Engineer: The target is the ATP-cone domain of the transcriptional repressor NrdR from Lachnoclostridium phytofermentans.

Target sequence: LVVIKKDNNREPYDRSKIEAGVFRSCHKRPISVDQINALVDEVENTIFNLEEKEVPSNKIGEIVMDKLKSLDAVAYVRFASVYREFKDVNT

Starting nanobody, numbered sequentially: EVQLVESGGGLVQAGGSLRLSCVASGITIENLLLAWYRQPPGNERDWVATIKDDIIVIADSVKGRFTVSRDNAKNTLYLQMNSLEPEDTATYYCWDDEHDIWGQGTLVTVSS

Computed backbone of the complex, before any changes:
């Protein structure tokens, strides 16, 4: 699975980037490590169920935001504000 | 000293409207993640809405009836509550994520 960044560069899919972003967004929220791990598993399953060989990075961000919105609204808004700032070069 | 002060609560009949205000002092709200919570009598505090910049999320239980906004010039966060129901009766609080501070709350009572 390959991730297509906004600058059209390609890199291999890396679960740990998703984990880091989600952990940062959940800082000081009443969300357990088990809940975070389950969310990242759901994101990963959703990505692989697209059955695509290449996935845009902004699509991955949208999947993460959708799952975070159901988990904790504050974590979601934290993630979404950072995601909008990263939309160009720092994916 | 950083403070959040809620106002605008009161007694209103079902179907009515109220606008709550949360005035901040000691901080500038423009770039902050802010939220409204409510605590119904005898119950835990529930999340109502969150706003940062143009990102707004509203709880499903009040979606379509409540809206959140802010006025940066007045350093004030607002909660517009329409089509109020008795179940909306609660003390309403504003909260600032960065400083982890709460206002003292404003009571809203919705009568049938």
């Amino acid at each position: 699975l390959v991730v297509i960044k906004k600058d059209n560069n390609r890199e291999p899919y890396d679960r740990s980037k998703i984990e880091a972003g989600v952990f940062r967004s959940c800082h000081k929220r009443p969300i357990s490590v088990d809940q975070i791990n389950a969310l990242v598993d759901e994101v990963e399953n959703t990505i692989f169920n697209l059955e695509e060989k290449e996935v845009p990075s902004n699509k991955i961000g949208e999947i993460v935001m959708d799952k975070l919105k159901s988990l904790d609204a504050v974590a979601y808004v934290r993630f979404a504000s950072v995601y909008r700032e990263f939309k160009d070069v720092n994916t | 000293e950083v403070q959040l002060v809620e106002s605008g609560g009161g007694l209103v009949q079902a179907g009515g409207s109220l606008r709550l205000s949360c005035v901040a002092s000691g901080i500038t709200i423009e770039n902050l993640l802010l939220a409204w919570y409510r605590q119904p009598p005898g119950n835990e505090r529930d999340w109502v809405a969150t706003i940062k910049d143009d990102i707004i999320v509203i709880a499903d239980s009040v979606k379509g009836r409540f809206t959140v906004s802010r006025d940066n010039a007045k350093n004030t966060l607002y909660l517009q509550m329409n089509s109020l129901e008795p179940e909306d009766t609660a003390t309403y609080y504003c909260w600032d994520d960065e400083h982890d501070i709460w206002g003292q709350g404003t009571l809203v009572t919705v009568s049938s």

Analyst: All structures and binding changes here are computed predictions, not measurements.

Engineer: The first trial pairs Asp54Glu with Ile55Val in the binder's CDR2. Asp54 forms a salt bridge with target Arg84, and Ile55 rests against the target's Val77, Ala80, Ser81 and Arg84. What happens?

Analyst: Predicted binding is weaker, and the binder cannot be placed reliably. Valine may be too short for that helical surface, though either mutation could be responsible. The starting design remains our template.

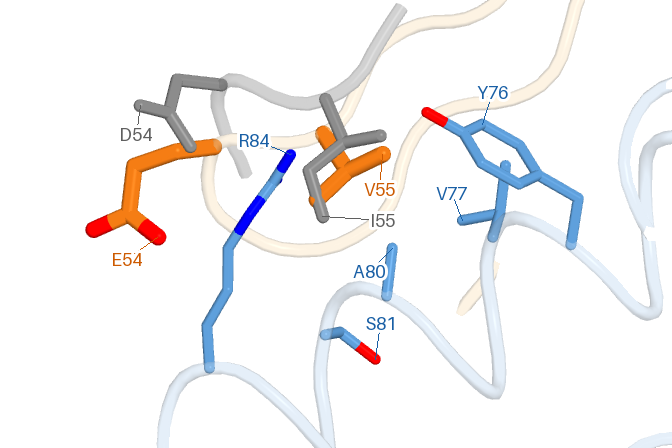
Asp54Glu and Ile55Val near target Val77, Ala80, Ser81 and Arg84, with old side chains gray, new ones orange and target residues blue. Here and below, any dashes link polar atoms that lie close in one sampled model; a bond that most other predictions lack is treated as absent in the text.

Engineer: What about Asp54Glu with Ile55Leu, replacing those same residues?

Analyst: That is predicted to be roughly neutral, so the template stays. Glu54 keeps the salt bridge, and Leu55 meets target Val77, Ala80 and Arg84. Only position 55 differs from the previous trial, which points to valine as the problem there.

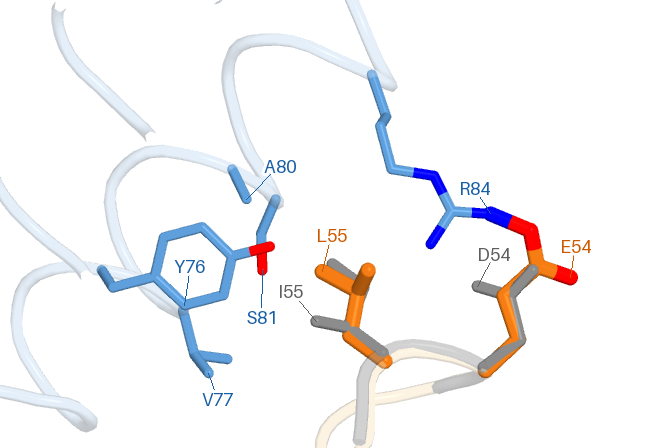
Asp54Glu and Ile55Leu near target Val77, Ala80, Ser81 and Arg84.

Engineer: Binder Lys52 lies against target Val77 and Ser81. How does Lys52Glu fare?

Analyst: It is a far poorer predicted binder, with no dependable placement. Glutamate reverses the charge and cannot donate a hydrogen bond, either of which might matter here.

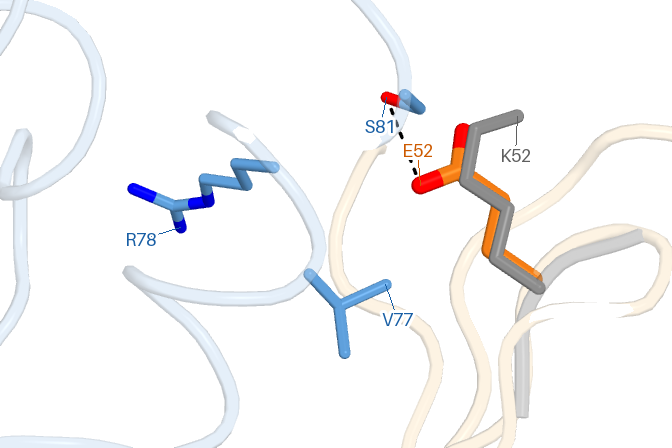
Lys52Glu near target Val77, Arg78 and Ser81.

Engineer: Its CDR2 neighbor Asp53 makes no consistent target contact. What does Asp53Phe do?

Analyst: Predicted binding is stronger, and this becomes the template. Phe53 settles against target Ser81, although binder Lys52 loses touch with target Val77. The ring may help by covering the helix, or the benefit may come from removing an acid near target Glu85.

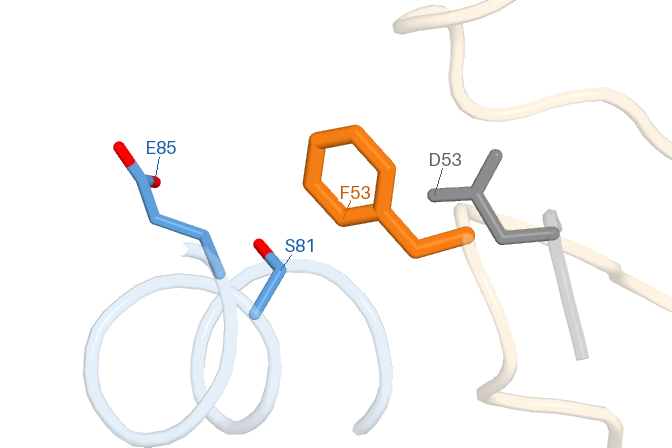
Asp53Phe near target Ser81 and Glu85.

Engineer: Next come Thr50Asp and Val57Ile, also in CDR2. Thr50 contacts target Val77, while Val57 contacts target Ala73 and Tyr76.

Analyst: The pair is predicted to be strongly deleterious, and the binder's position becomes uncertain. Burying a charge against a valine is probably costly, but the mutations are not separated.

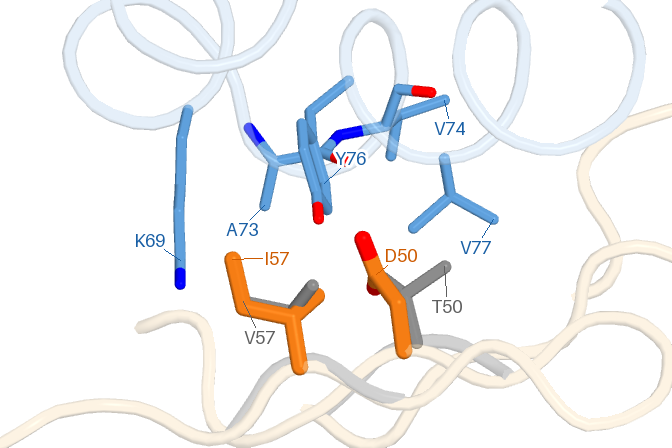
Thr50Asp and Val57Ile near target Ala73, Val74, Tyr76 and Val77.

Engineer: And Thr50Ser alone, at that contact with target Val77?

Analyst: Predicted binding is much weaker, with no trustworthy arrangement of the complex. Serine keeps the hydroxyl but lacks threonine's methyl group, suggesting that this spot needs nonpolar bulk.

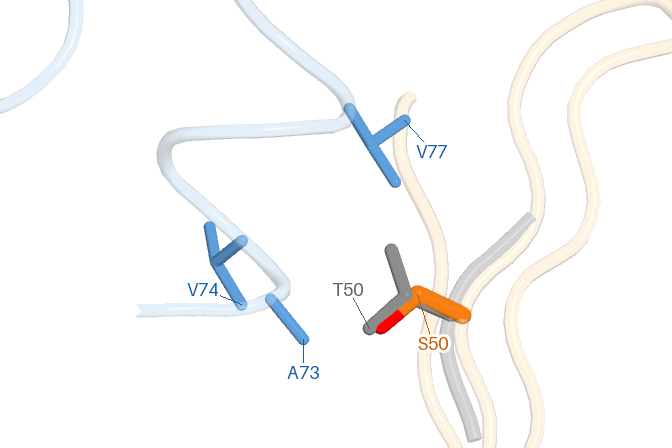
Thr50Ser near target Ala73, Val74 and Val77.

Engineer: Now Asp54Phe with Asp97Gln. In this template Asp54 has no lasting target contact, while Asp97 in CDR3 forms a salt bridge with target Arg78.

Analyst: This is a much poorer predicted binder, and its placement is unresolved. Glutamine gives up the charge pairing with Arg78, a plausible cost, but Phe54 could also be responsible.

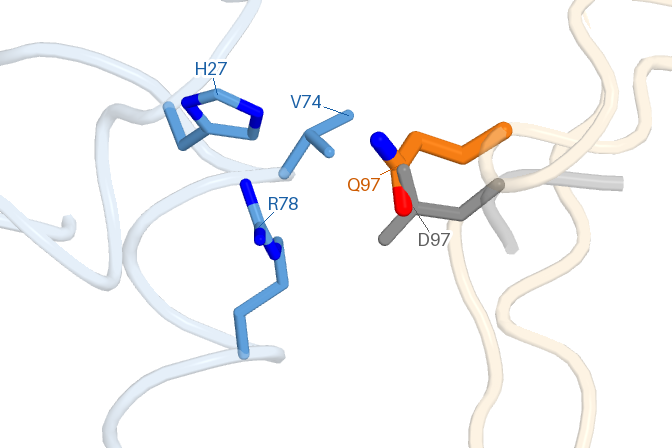
Asp97Gln near target His27, Val74 and Arg78.

Engineer: What if the unengaged Asp54 changes by itself, as Asp54Asn?

Analyst: Predicted binding is essentially unchanged, and we keep the template. Asn54 just grazes target Glu85, and binder Ile55 loses its contact with target Arg84. The charge at 54 seems dispensable in this background.

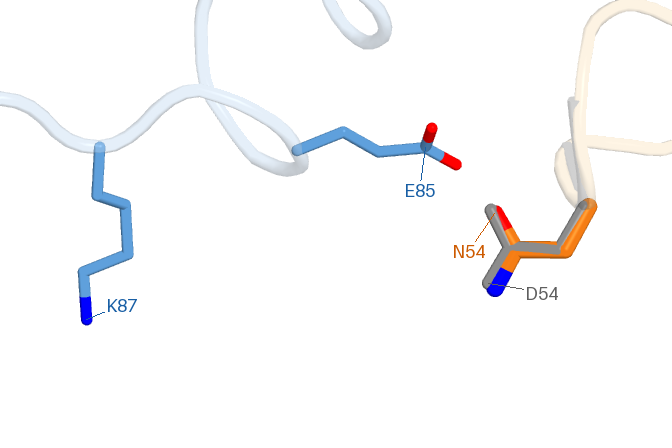
Asp54Asn near target Glu85 and Lys87.

Engineer: Binder Phe53 leans on target Ser81. How does Phe53Leu compare?

Analyst: It is predicted to be about neutral, so Phe53 stays. Leu53 makes no persistent target contact, which suggests that the earlier gain owes more to replacing aspartate than to the ring touching Ser81.

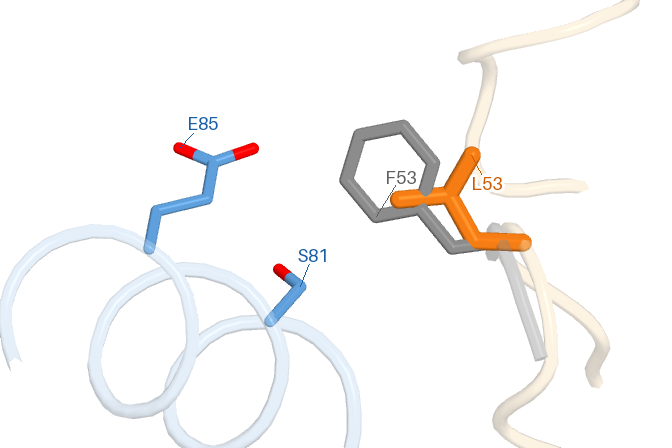
Phe53Leu near target Ser81 and Glu85.

Engineer: In CDR1, Leu33 nestles against target Val74, Val77 and Arg78. What about Leu33Ile?

Analyst: That makes a poorer predicted binder. Ile33 retains Val77 and Arg78 but misses Val74. The two side chains are the same size, so leucine's shape, branching farther from the backbone, probably fits better.

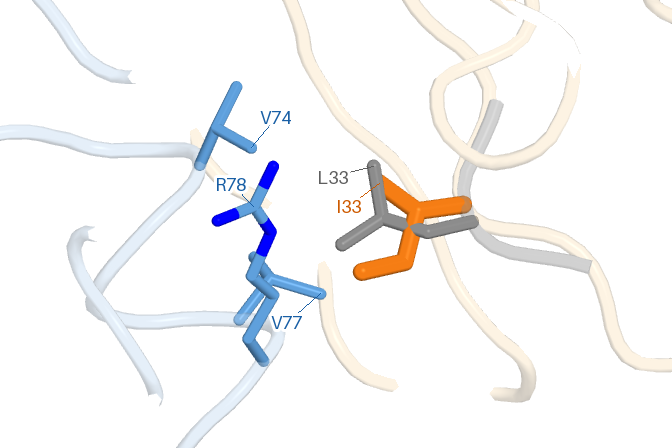
Leu33Ile near target Val74, Val77 and Arg78.

Engineer: In the template, binder Lys52 touches target Ser81 and hydrogen-bonds to it. What follows from Lys52Leu?

Analyst: Predicted binding is far weaker, and no convincing binding mode emerges. Leucine, like glutamate, has neither a side-chain donor nor a positive charge, so the position appears to need at least one of those.

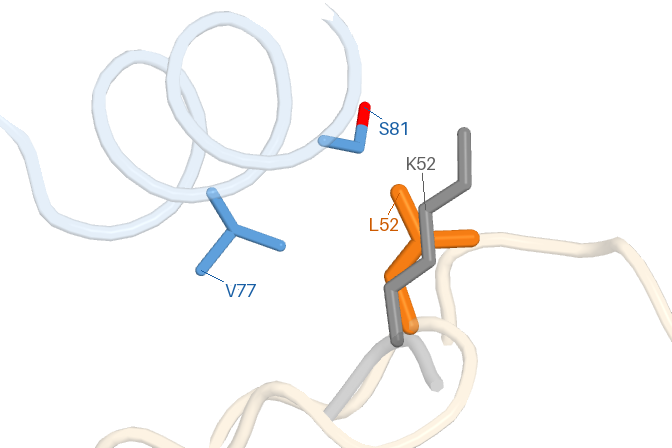
Lys52Leu near target Val77 and Ser81.

Engineer: Suppose Phe53Leu comes with Asp97Tyr, replacing the ring on target Ser81 and the acid paired with target Arg78.

Analyst: Predicted binding stays about level, and the template stands. Leu53 again has no stable contact. Tyr97 lies against target Lys28, Val74 and Arg78, hydrogen-bonding to Arg78 and the His27 backbone. The backbones of binder Tyr97 and Glu98 hydrogen-bond to target Lys28, and binder Val57 reaches target Val77. Since Phe53Leu alone is neutral, these contacts apparently just offset the lost salt bridge.

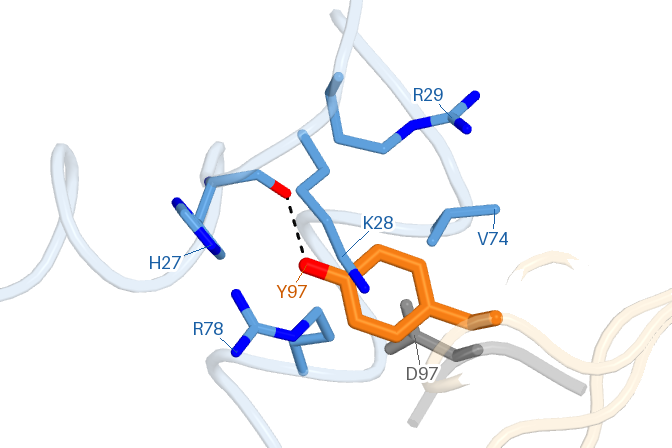
Asp97Tyr near target His27, Lys28, Val74 and Arg78.

Engineer: Next is Asp54Asn with Ile55Val. Asp54 lacks a regular partner, while Ile55 spans target Val77, Ala80, Ser81 and Arg84.

Analyst: The combination is predicted to be strongly deleterious, leaving the binder without a well-defined position. Asp54Asn alone is neutral, so valine is again implicated, probably because it fills too little of that surface.

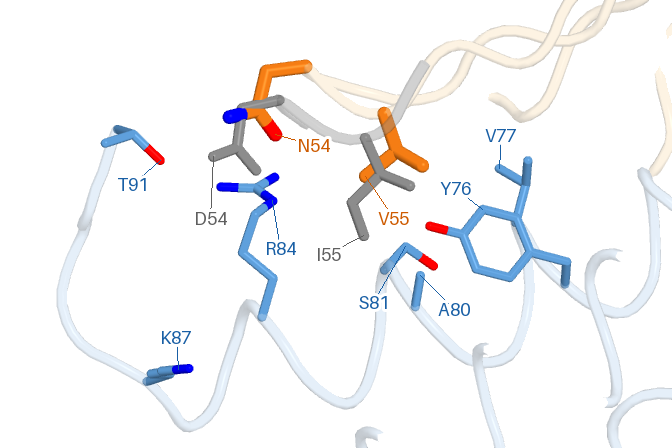
Asp54Asn and Ile55Val near target Val77, Ala80, Ser81 and Arg84.

Engineer: How about Thr50Asp with Asp54Ser? Thr50 meets target Val77, and Asp54 has no firm contact.

Analyst: The result is a far poorer predicted binder that cannot be positioned with confidence. Both trials containing Asp50 fare badly, consistent with a charge being unwelcome there, though neither isolates it.

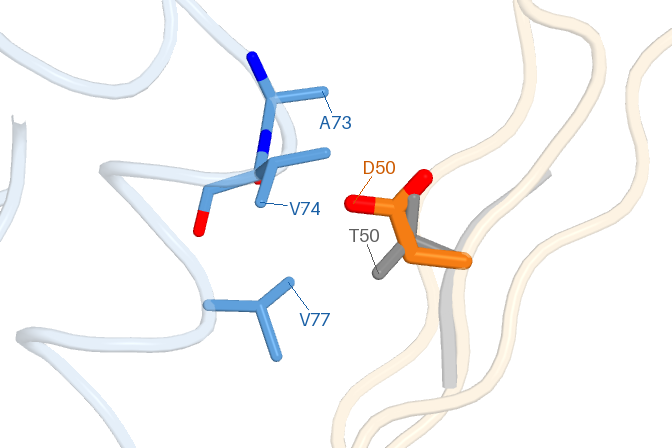
Thr50Asp near target Ala73, Val74 and Val77.

Engineer: Then Thr50Pro with Lys52Arg, changing the residue against target Val77 and the one hydrogen-bonded to target Ser81.

Analyst: This is a better predicted binder and becomes the template. Pro50 contacts target Ala73 and Val74 as well as Val77, while Arg52 preserves the contact and hydrogen bond with Ser81. Proline's nonpolar ring plausibly suits that hydrophobic patch, but the credit belongs to the pair.

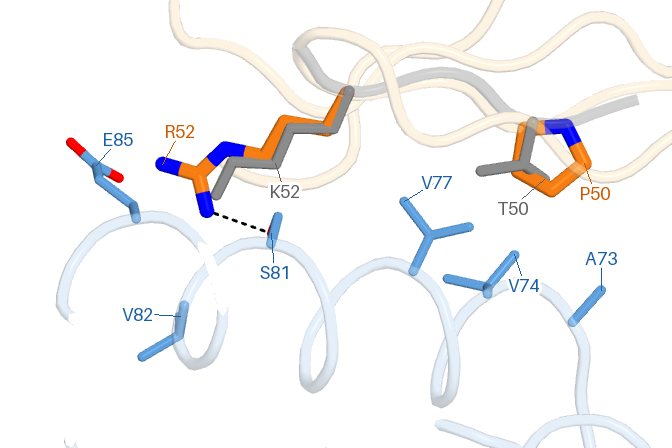
Thr50Pro and Lys52Arg near target Ala73, Val74, Val77 and Ser81.

Engineer: What happens with Pro50Thr and Phe53Asp? Pro50 covers target Ala73, Val74 and Val77, and Phe53 touches target Ser81.

Analyst: Predicted binding is much weaker. Thr50 reaches only Val77, and Asp53 has no sustained contact. Binder Arg52 loses its hydrogen bond to Ser81, although binder Asp54 regains the salt bridge with target Arg84. Arg52 apparently cannot hold the gains without help from position 50, 53 or both.

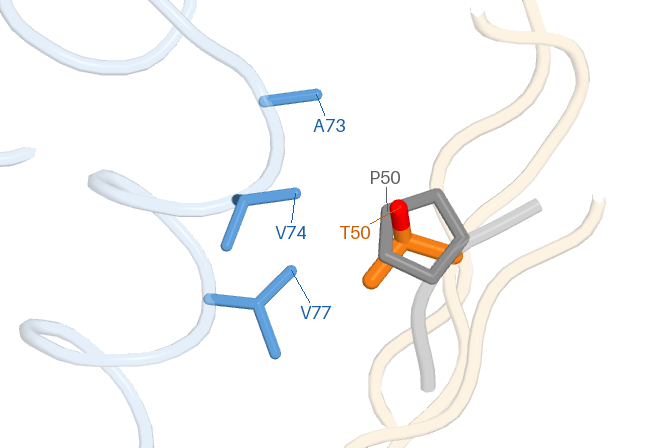
Pro50Thr near target Ala73, Val74 and Val77.

Engineer: Now Ile51Thr with Val57Leu in CDR2. Ile51 only brushes target Val77, and Val57 sits against target Ala73 and Tyr76.

Analyst: Together they are predicted to be beneficial, and both enter the template. Thr51 still only skims Val77, whereas Leu57 keeps Ala73 and Tyr76 and extends to target Lys69. Leucine's longer reach is a possible explanation, but a contribution from Thr51 cannot be excluded.

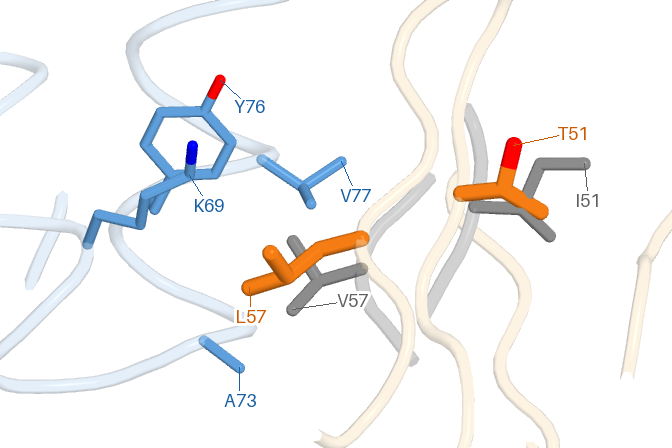
Ile51Thr and Val57Leu near target Lys69, Ala73, Tyr76 and Val77.

Engineer: What about Arg52His with Leu57Glu? Arg52 hydrogen-bonds to target Ser81, and Leu57 contacts target Lys69, Ala73 and Tyr76.

Analyst: That yields a poorer predicted binder. His52 keeps the Ser81 hydrogen bond. Glu57 forms a salt bridge with Lys69 and still meets Tyr76, but loses Ala73. The ion pair may not repay the lost nonpolar contact, or histidine's weaker tendency to carry a charge may matter.

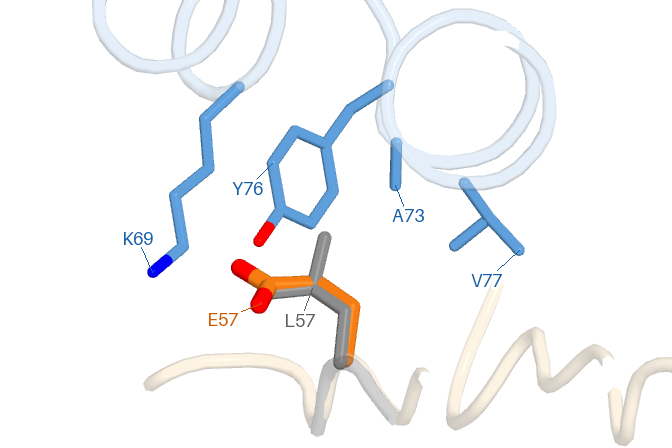
Leu57Glu near target Lys69, Ala73, Tyr76 and Val77.

Engineer: And Leu33Tyr, where the binder's leucine meets target Val74, Val77 and Arg78?

Analyst: It is predicted to be strongly deleterious. Tyr33 keeps Val77 and Arg78 and reaches target Ser81, but loses Val74, while binder Phe53 comes away from Ser81. The large ring may crowd its neighbor, and like isoleucine it misses Val74.

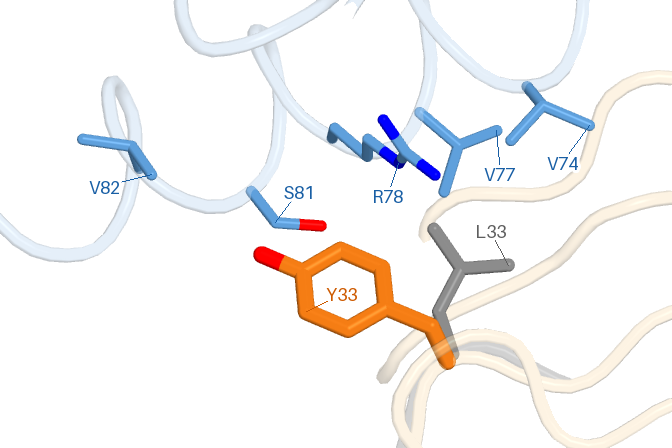
Leu33Tyr near target Val74, Val77, Arg78 and Ser81.

Engineer: Which design comes out best overall?

Analyst: The template carrying Thr50Pro, Ile51Thr, Lys52Arg, Asp53Phe and Val57Leu. It is a far better predicted binder than the start, with moderate confidence in the modelled interface.

Its sequence is: EVQLVESGGGLVQAGGSLRLSCVASGITIENLLLAWYRQPPGNERDWVAPTRFDIILIADSVKGRFTVSRDNAKNTLYLQMNSLEPEDTATYYCWDDEHDIWGQGTLVTVSS

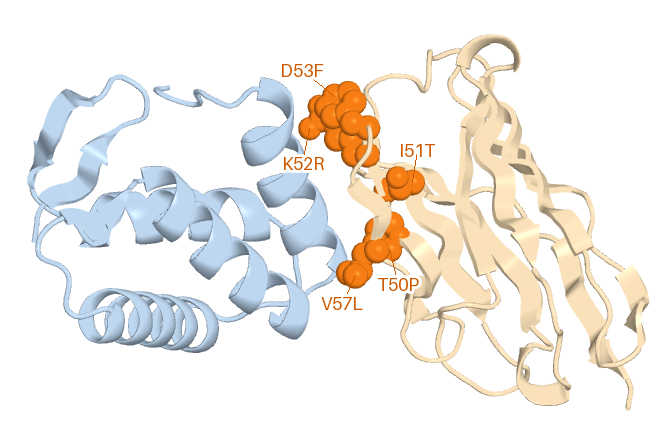
The whole final complex, with the target pale blue, the binder pale orange and the side chains that differ from the start as orange spheres.

Engineer: So what does this target want from a binder?

Analyst: The predictions favor close-fitting nonpolar side chains along the target's helical surface around Ala73, Val74 and Val77. That means leucine at binder position 33, isoleucine or leucine at 55, proline at 50 alongside Arg52, and leucine at 57 alongside Thr51. Binder Trp47 and Trp95 contact target Ala73 and Val74 respectively, but their importance is untested.

At binder position 52, they favor lysine or arginine, donating a hydrogen bond to target Ser81. Position 53 does well with phenylalanine or leucine, and in the final model Phe53 touches target Ser81, Glu85 and Phe86. At 97, aspartate and tyrosine engage target Arg78 with similar predicted results. Binder Asp54 ends up near the like charge of target Glu85, and asparagine does about as well in an earlier template.

The predictions disfavor shortening the binder's side chain to serine at 50 or valine at 55, isoleucine or tyrosine at 33, glutamate or leucine at 52, and aspartate at 53. Acids at 50 and 57 are also suspect, though they appear only alongside other mutations.